Point mutants of a minibinder against a probable molybdenum cofactor guanylyltransferase

The target is a probable molybdenum cofactor guanylyltransferase from Bacteroidota.

Target sequence: MKEPKLKGLVLSGGRSTRMGRDKGSISYHGKSQREYLRELLVPFCQEVFISCNKEQIHDLDGFAVIEDSVEGQGPMIGILSAFQQDPGAAWLTVACDLPFLTQKTVDHLVTHRNASKLATAFHNPETGFPEPLITIWEPEARQSLLDFREAGYLCPRKVLINSDIELLEAVDKEELRNVNHAHEYETVIKKLEERAIFNKAF

Starting binder sequence: NMSKEEKEREAEEIYENFEEAEDIFRLLSLMMEEYGEDNPDIQKIHRELQRVYISLLGAEELRRKVDYLIRAALELLERLRRQ

Predicted complex (target, then binder):
Amino acid sequence: MKEPKLKGLVLSGGRSTRMGRDKGSISYHGKSQREYLRELLVPFCQEVFISCNKEQIHDLDGFAVIEDSVEGQGPMIGILSAFQQDPGAAWLTVACDLPFLTQKTVDHLVTHRNASKLATAFHNPETGFPEPLITIWEPEARQSLLDFREAGYLCPRKVLINSDIELLEAVDKEELRNVNHAHEYETVIKKLEERAIFNKAF
Amino acid sequence: NMSKEEKEREAEEIYENFEEAEDIFRLLSLMMEEYGEDNPDIQKIHRELQRVYISLLGAEELRRKVDYLIRAALELLERLRRQ
Repeated sequence: MKEPKLKGLVLSGGRSTRMGRDKGSISYHGKSQREYLRELLVPFCQEVFISCNKEQIHDLDGFAVIEDSVEGQGPMIGILSAFQQDPGAAWLTVACDLPFLTQKTVDHLVTHRNASKLATAFHNPETGFPEPLITIWEPEARQSLLDFREAGYLCPRKVLINSDIELLEAVDKEELRNVNHAHEYETVIKKLEERAIFNKAF
Repeated sequence: NMSKEEKEREAEEIYENFEEAEDIFRLLSLMMEEYGEDNPDIQKIHRELQRVYISLLGAEELRRKVDYLIRAALELLERLRRQ
């Protein structure tokens, strides 16, 4: 039996309030992050789509897109919309939050894909949990994502934690660093101290 | 039975608190590099943060638990630096 075809999805929906702009439009590599990630996925996927909302679609002329078609909030909506468009495909999803991602890490994920499991993902040693920001979701994951959304979960990480998945160690864990997180000890401390001061007022 | 706008605001708050939880994970990782991977006080906060992170909580309860863990981690760091 052949594995489900692998399609790519760049998660680019919504605007990030933390950065004050669309994360997918930021340029780290001489082109928008969404175009950079699309290009990373092309060698491995039958087709690659950009996930978007109705407000973004006009900025994405020339790309293959999947518009949000499932009600709700959060990153699971783009993934569920992709499954709604092609429920028989496996979906390699990648978030625009990963500025350091290269083809090496994508190649490793695809090479070790286990289509007999619900998903293939990398372990994040900082949290001790699977990293949903780059993941291959097999067709059977659709129902689990729907079930967890219905139960009130907003983040697909919880689906990975509670499912039979292929969990890999990253070739280079620095490629999985999220643009939204502090990179230096003192920056992290300062950010958390600002939050702690706010909490004392309550 | 929350309105659509109320659900959107709650989801945004939940996301913000998960991002702050990830900042605490980063801080604890850096503390482990400096003060030891096996430091029992760091590990205790790390395990508590993991339990909060995987729990299904409303925005208000999540905020309170994350705020407590921020304070606990910063207070521990201050103590470790004085040793």

All structures here are models, and every binding outcome is a prediction drawn from a modeled interface, not a measurement.

The first mutant changes Ile54 to Met in the binder's second helix. The isoleucine rests against target Phe129 and Lys158, and its backbone hydrogen bonds to that lysine. Computed binding goes down sharply from the starting design. The binder can no longer be placed reliably on the target, so new contacts cannot be read; the longer, more flexible methionine may fit this spot poorly.

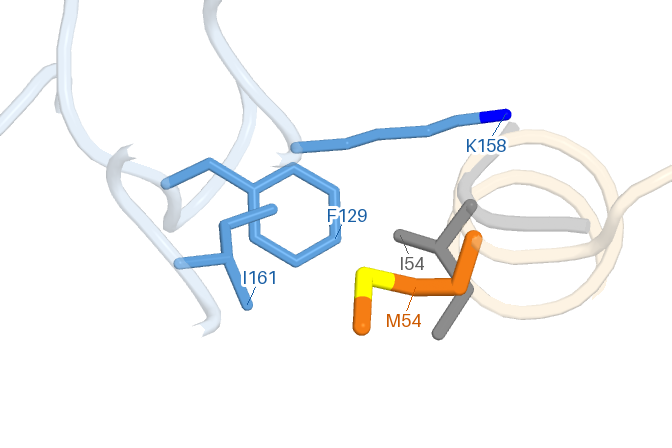
Ile54 to Met beside target Phe129, Lys158 and Ile161, with the old side chain gray, the new one orange and target residues blue. Only one of the repeated predictions is pictured each time, with dashes for its possible hydrogen bonds; only those that persist from model to model count as bonds in the text.

Again from the start, Phe25 to Gly removes a ring in the binder's first helix that lies against target Glu126 and Thr127. The mutant scores far below the starting design, and its position on the target is uncertain. Glycine offers nothing to cover this target loop and also tends to loosen helices, so either effect could be responsible.

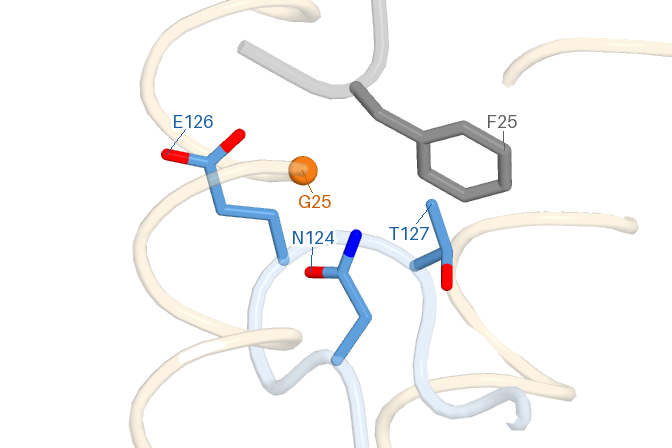
Phe25 to Gly, overlaid on the earlier design's pose, near target Asn124, Glu126 and Thr127.

Ala11 to Asn puts an amide early in the first helix, where the alanine touches target Gln73. Computed binding is essentially unchanged, and the starting design stays. The asparagine meets target Leu154 instead, while binder Tyr15 loses its hydrogen bond to that leucine's backbone. The gains and losses may simply offset one another.

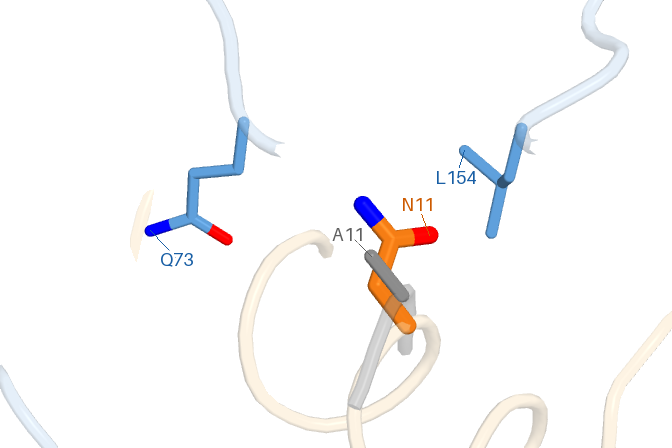
Ala11 to Asn with target Gln73 and Leu154.

In the loop after the binder's second helix, Leu56 to Phe replaces a side chain that contacts target Gly152 and Tyr153. The mutation is computed to be strongly favorable, and this becomes the best design so far. The phenylalanine sits against target Phe148 and Tyr153, and its backbone hydrogen bonds to Tyr153. Binder Ile14 also moves its contact from target Leu154 to Tyr153. A broad, flat ring probably suits this aromatic patch better than leucine does, reaching both target rings at once.

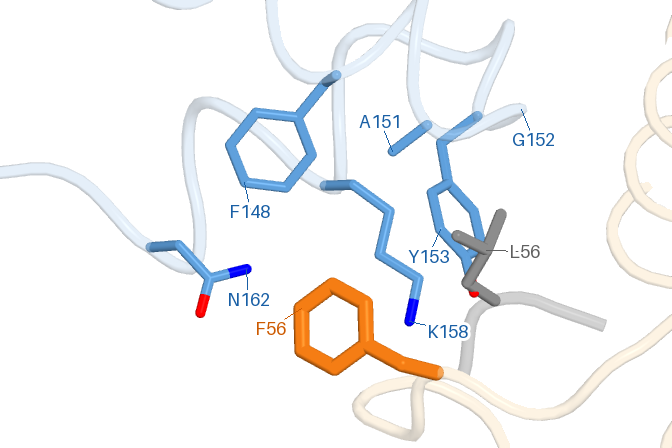
Leu56 to Phe among target residues including Phe148, Gly152 and Tyr153.

With Phe56 in the binder, Phe18 to Glu puts an acid in the first helix where a ring leans on target Lys158. Computed binding goes up, and the mutation is carried forward. The glutamate forms a salt bridge with Lys158 while still lying against it, and binder Tyr53 gains a contact with target Ile161. Pairing with the lysine's positive charge is the likely advantage.

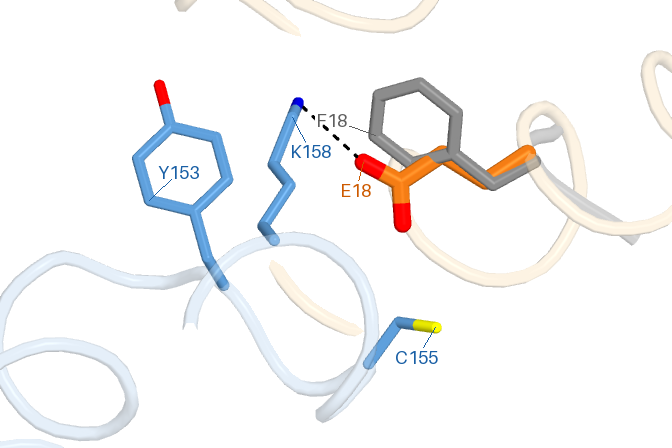
Phe18 to Glu near target Tyr153, Cys155 and Lys158.

One helical turn along, Glu22 to Leu replaces a binder residue that makes a salt bridge with target Arg157 and touches target His181. This mutant scores above the best design so far and takes its place. The leucine lies along Arg157, and binder Phe25 now reaches target Phe129. A salt bridge has to repay the cost of stripping water from its charges, so nonpolar contact with the arginine may be the better bargain here.

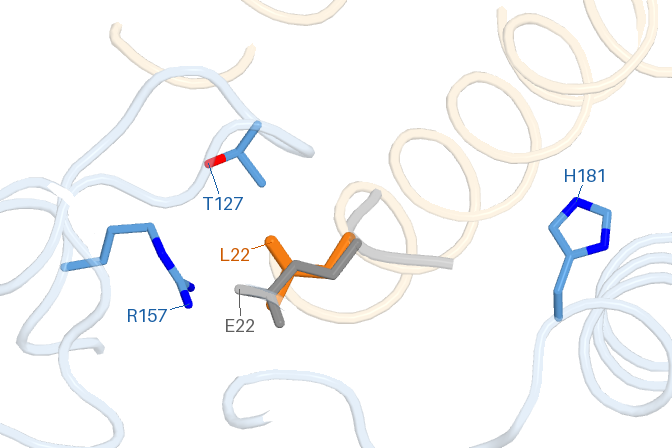
Glu22 to Leu with target Thr127, Arg157 and His181.

On the binder now carrying Glu18, Leu22 and Phe56, Ser55 to Trp enlarges a loop residue whose only link to the target is a backbone hydrogen bond with Lys158. Computed binding holds level, so serine stays. The tryptophan keeps that bond and adds no contact of its own, which suggests that the side chain points away from the target.

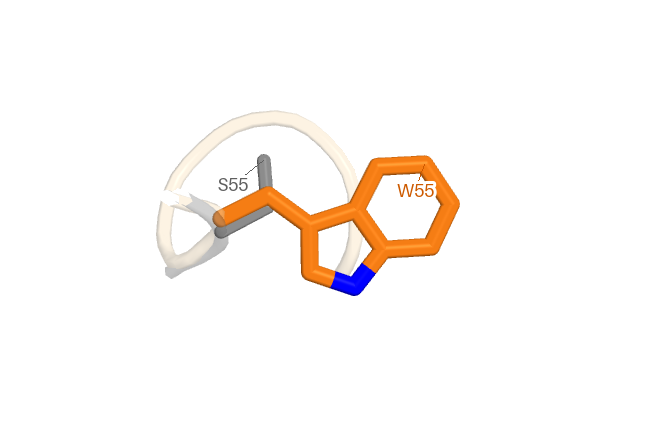
Ser55 to Trp, with no target residue near enough to be drawn.

Leu77 to Val shortens a side chain in the binder's third helix that touches target Tyr185 and Ile189. The mutant scores about even with the best design so far and is not kept. Valine retains only Ile189, and binder Glu34 loses its hydrogen bond to Tyr185, so those particular links to the tyrosine appear dispensable.

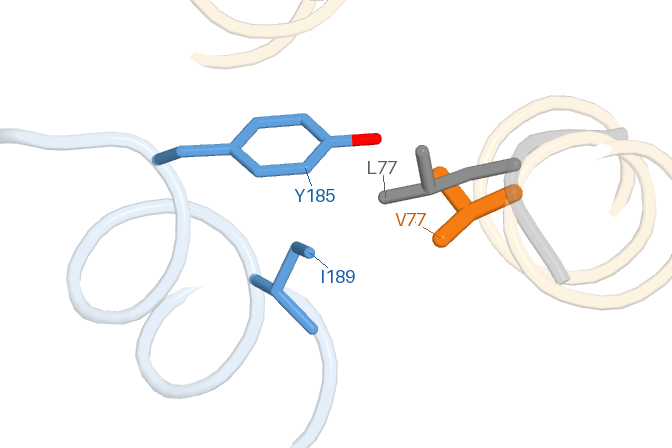
Leu77 to Val beside target Tyr185 and Ile189.

Near the end of the same helix, Arg81 to Phe exchanges the salt bridge partner of target Glu186 for a ring. There is no appreciable change in computed binding, and arginine is retained. The phenylalanine finds no lasting contact with the target. The lost ion pair is probably exposed to water and worth little.

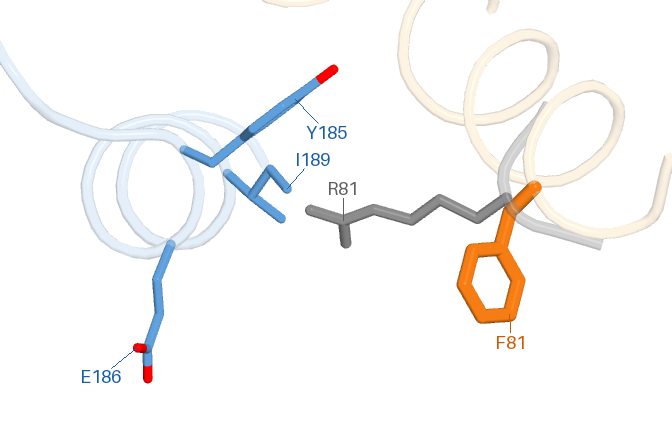
Arg81 to Phe near target Tyr185, Glu186 and Ile189.

Leu77 to Arg brings a long, charged side chain to the binder position that meets target Tyr185 and Ile189. It is computed to be neutral, and leucine remains. Arginine touches both residues, plausibly through its hydrocarbon stem while its charge stays in water. Together with the valine result, this points to a tolerant position at the interface edge.

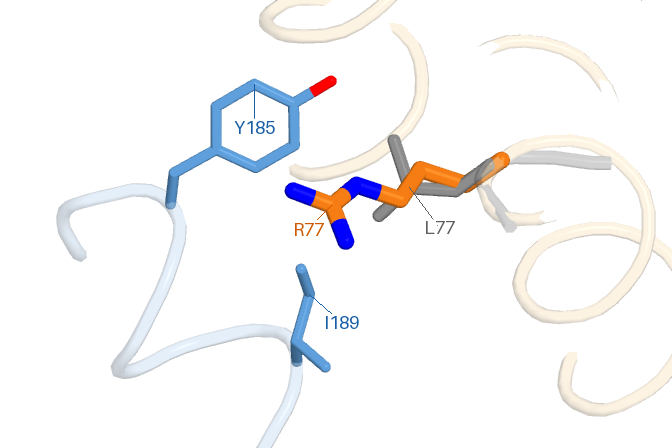
Leu77 to Arg with target Tyr185 and Ile189.

Ile54 to Ala trims the second-helix residue, which in the best design so far contacts target Phe129 and Ile161. Computed binding stays about the same, and the mutation is dropped. Alanine still reaches Phe129 but not Ile161. The full bulk of isoleucine thus seems unnecessary, and methionine's trouble may be its length or shape, although it was tried on a different background.

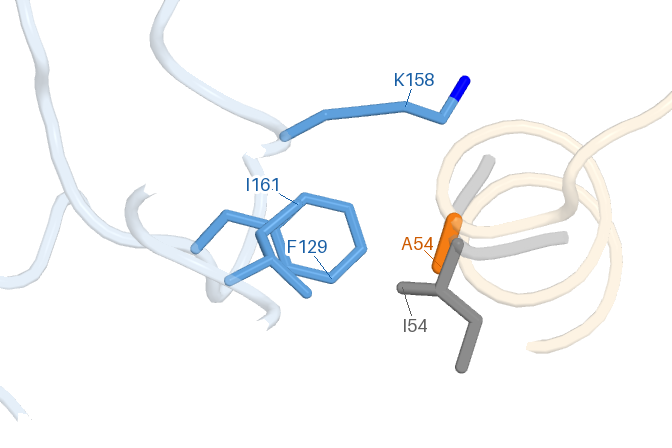
Ile54 to Ala near target Phe129, Lys158 and Ile161.

Ala11 to Glu adds a charge in the first helix, where the alanine now sits against target Gly152 and Leu154. The mutant scores level with the best design so far, which stands. Glutamate keeps both contacts but forms no salt bridge, so its charge apparently goes unused.

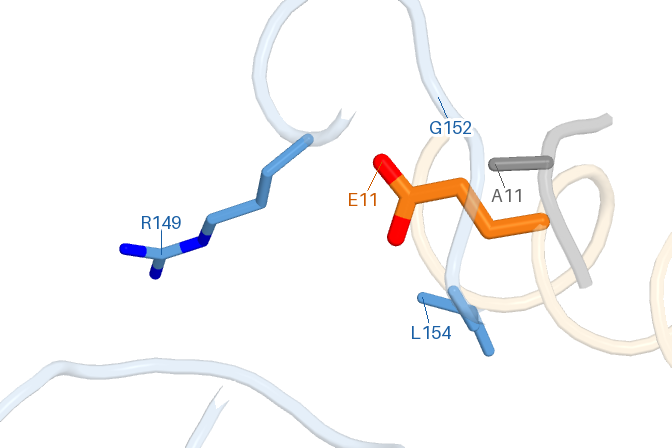
Ala11 to Glu beside target Arg149, Gly152 and Leu154.

Ala11 to Val offers a branched, nonpolar group in place of the methyl touching target Gly152 and Leu154. Computed binding hardly moves, and alanine stays. Valine has the same two partners. With asparagine, glutamate and valine all neutral, this binder position seems to have spare room and little to gain from filling it.

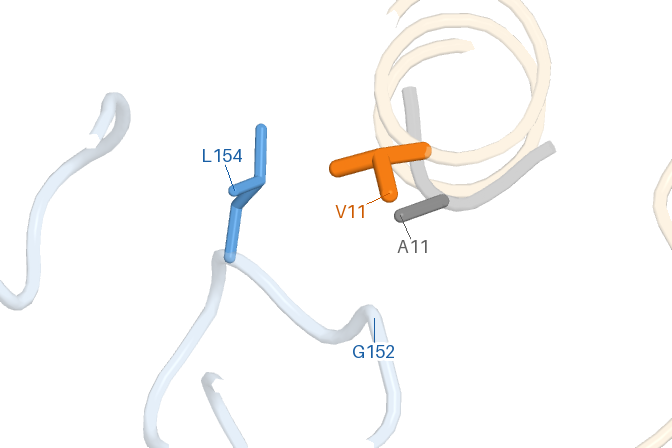
Ala11 to Val with target Gly152 and Leu154.

Arg26 to Lys alters a first-helix residue that contacts target Glu126, Glu184 and Val188 and forms a salt bridge with Glu184. The swap is computed to make little difference and is not adopted. Lysine pairs with both glutamates and still touches Val188. Either positive side chain appears to suit this acidic patch.

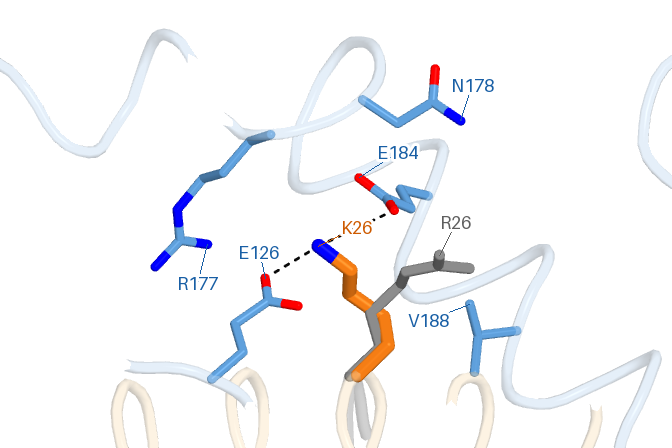
Arg26 to Lys among target residues including Glu126, Glu184 and Val188.

At the neighboring binder position, Leu27 to Asp substitutes a short acid for a side chain nestled against target Tyr185, Ile189 and Leu192. Computed binding goes down steeply, and leucine is kept. The aspartate holds no stable contact and the binder shifts, separating its Glu20 from target Arg195 and its Asp23 from target Lys191. This nonpolar face of the target helix probably cannot compensate for burying a charge.

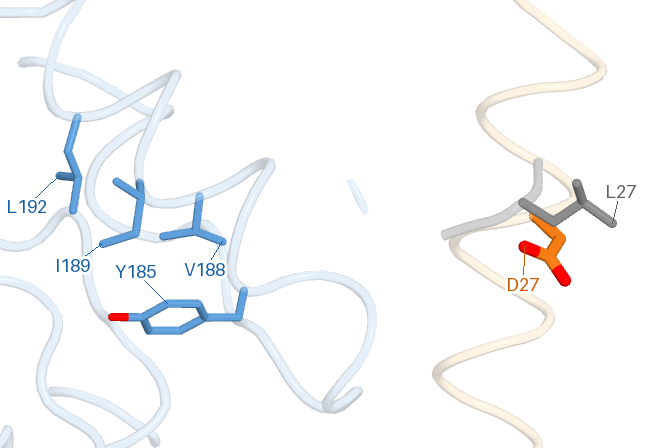
Leu27 to Asp near target Tyr185, Val188, Ile189 and Leu192.

Ile24 to Arg changes a first-helix residue that only grazes target Leu192. The mutation is computed to be strongly unfavorable and is discarded. Arginine settles on no target partner, the binder moves, and the same links to target Lys191 and Arg195 disappear. The isoleucine's slight contact does not explain so large a loss. It may instead support the packing of the binder's own helices, which a long, charged side chain would disturb.

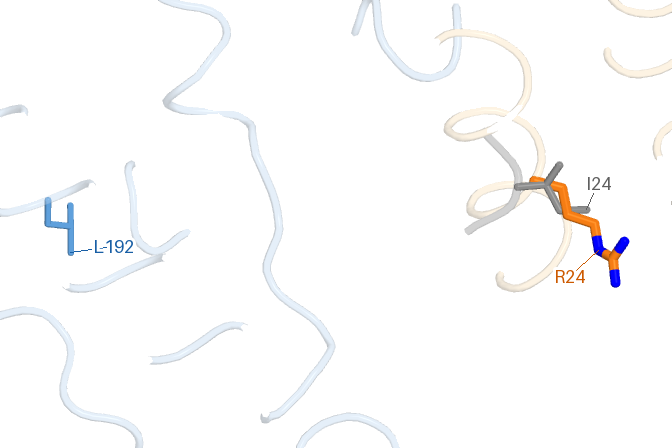
Ile24 to Arg beside target Leu192.

Late in the first helix, Glu33 to Asp shortens an acid that forms a salt bridge with target Arg177. The mutant scores on a par with the best design so far, and glutamate stays. Aspartate makes no consistent target contact, suggesting that this bridge contributes little. A hydrogen bond from binder Glu19 to target His181 appears, but it also turns up in several unrelated neutral mutants and probably means little.

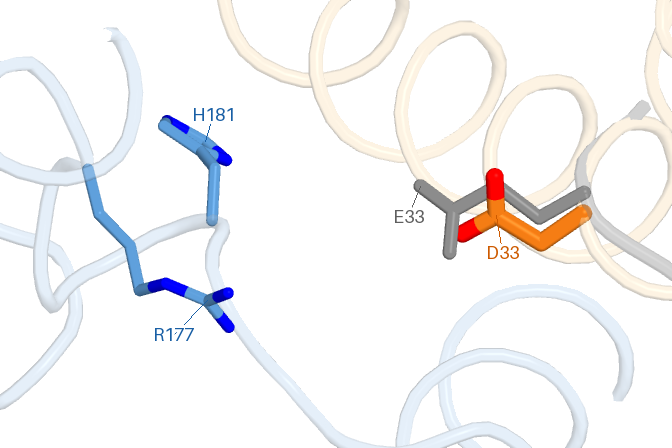
Glu33 to Asp with target Arg177 and His181.

Ile70 to Ala cuts back a third-helix side chain that presses on target Leu192. Computed binding is much the same, so isoleucine remains. Alanine just brushes Leu192, while binder Glu20 picks up a contact with that residue and binder Leu74 gains one with target Ile189. These neighbors may make up for the missing bulk.

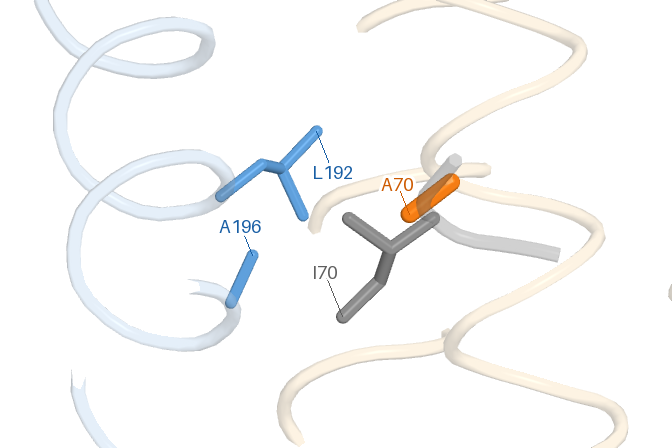
Ile70 to Ala near target Leu192 and Ala196.

The best design overall combines Phe18 to Glu, Glu22 to Leu and Leu56 to Phe. It scores far above the start in predicted binding, and its interface is modeled with confidence.

Final binder sequence: NMSKEEKEREAEEIYENEEEALDIFRLLSLMMEEYGEDNPDIQKIHRELQRVYISFLGAEELRRKVDYLIRAALELLERLRRQ

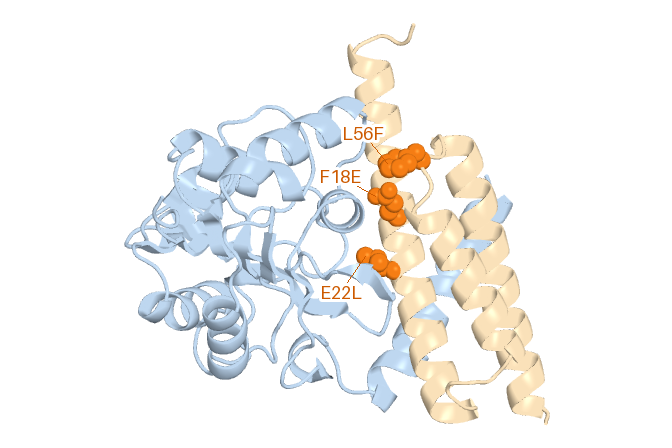
The whole final complex, with the target pale blue, the binder pale orange and the side chains that differ from the start as orange spheres.

The predictions favor a binder with an aromatic ring at position 56 against target Phe148 and Tyr153, the source of the largest gain. They also favor an acid at binder position 18 to pair with target Lys158, and a nonpolar side chain such as leucine at position 22 along target Arg157, so a positive target residue does not always call for an opposite charge. Binder Phe25, over target Thr127 and Phe129, and binder Leu27, on target Tyr185, Ile189 and Leu192, appear to anchor the interface, with binder Ile24 as likely support.

The changes to avoid, by the same predictions, are a charge at binder position 24 or 27, glycine at 25 and, at least on the starting background, methionine at 54, where alanine is tolerated in the improved design. Arginine and lysine serve equally at position 26, and binder positions 11, 33, 55, 70, 77 and 81 accept the substitutions tried with little effect on computed binding.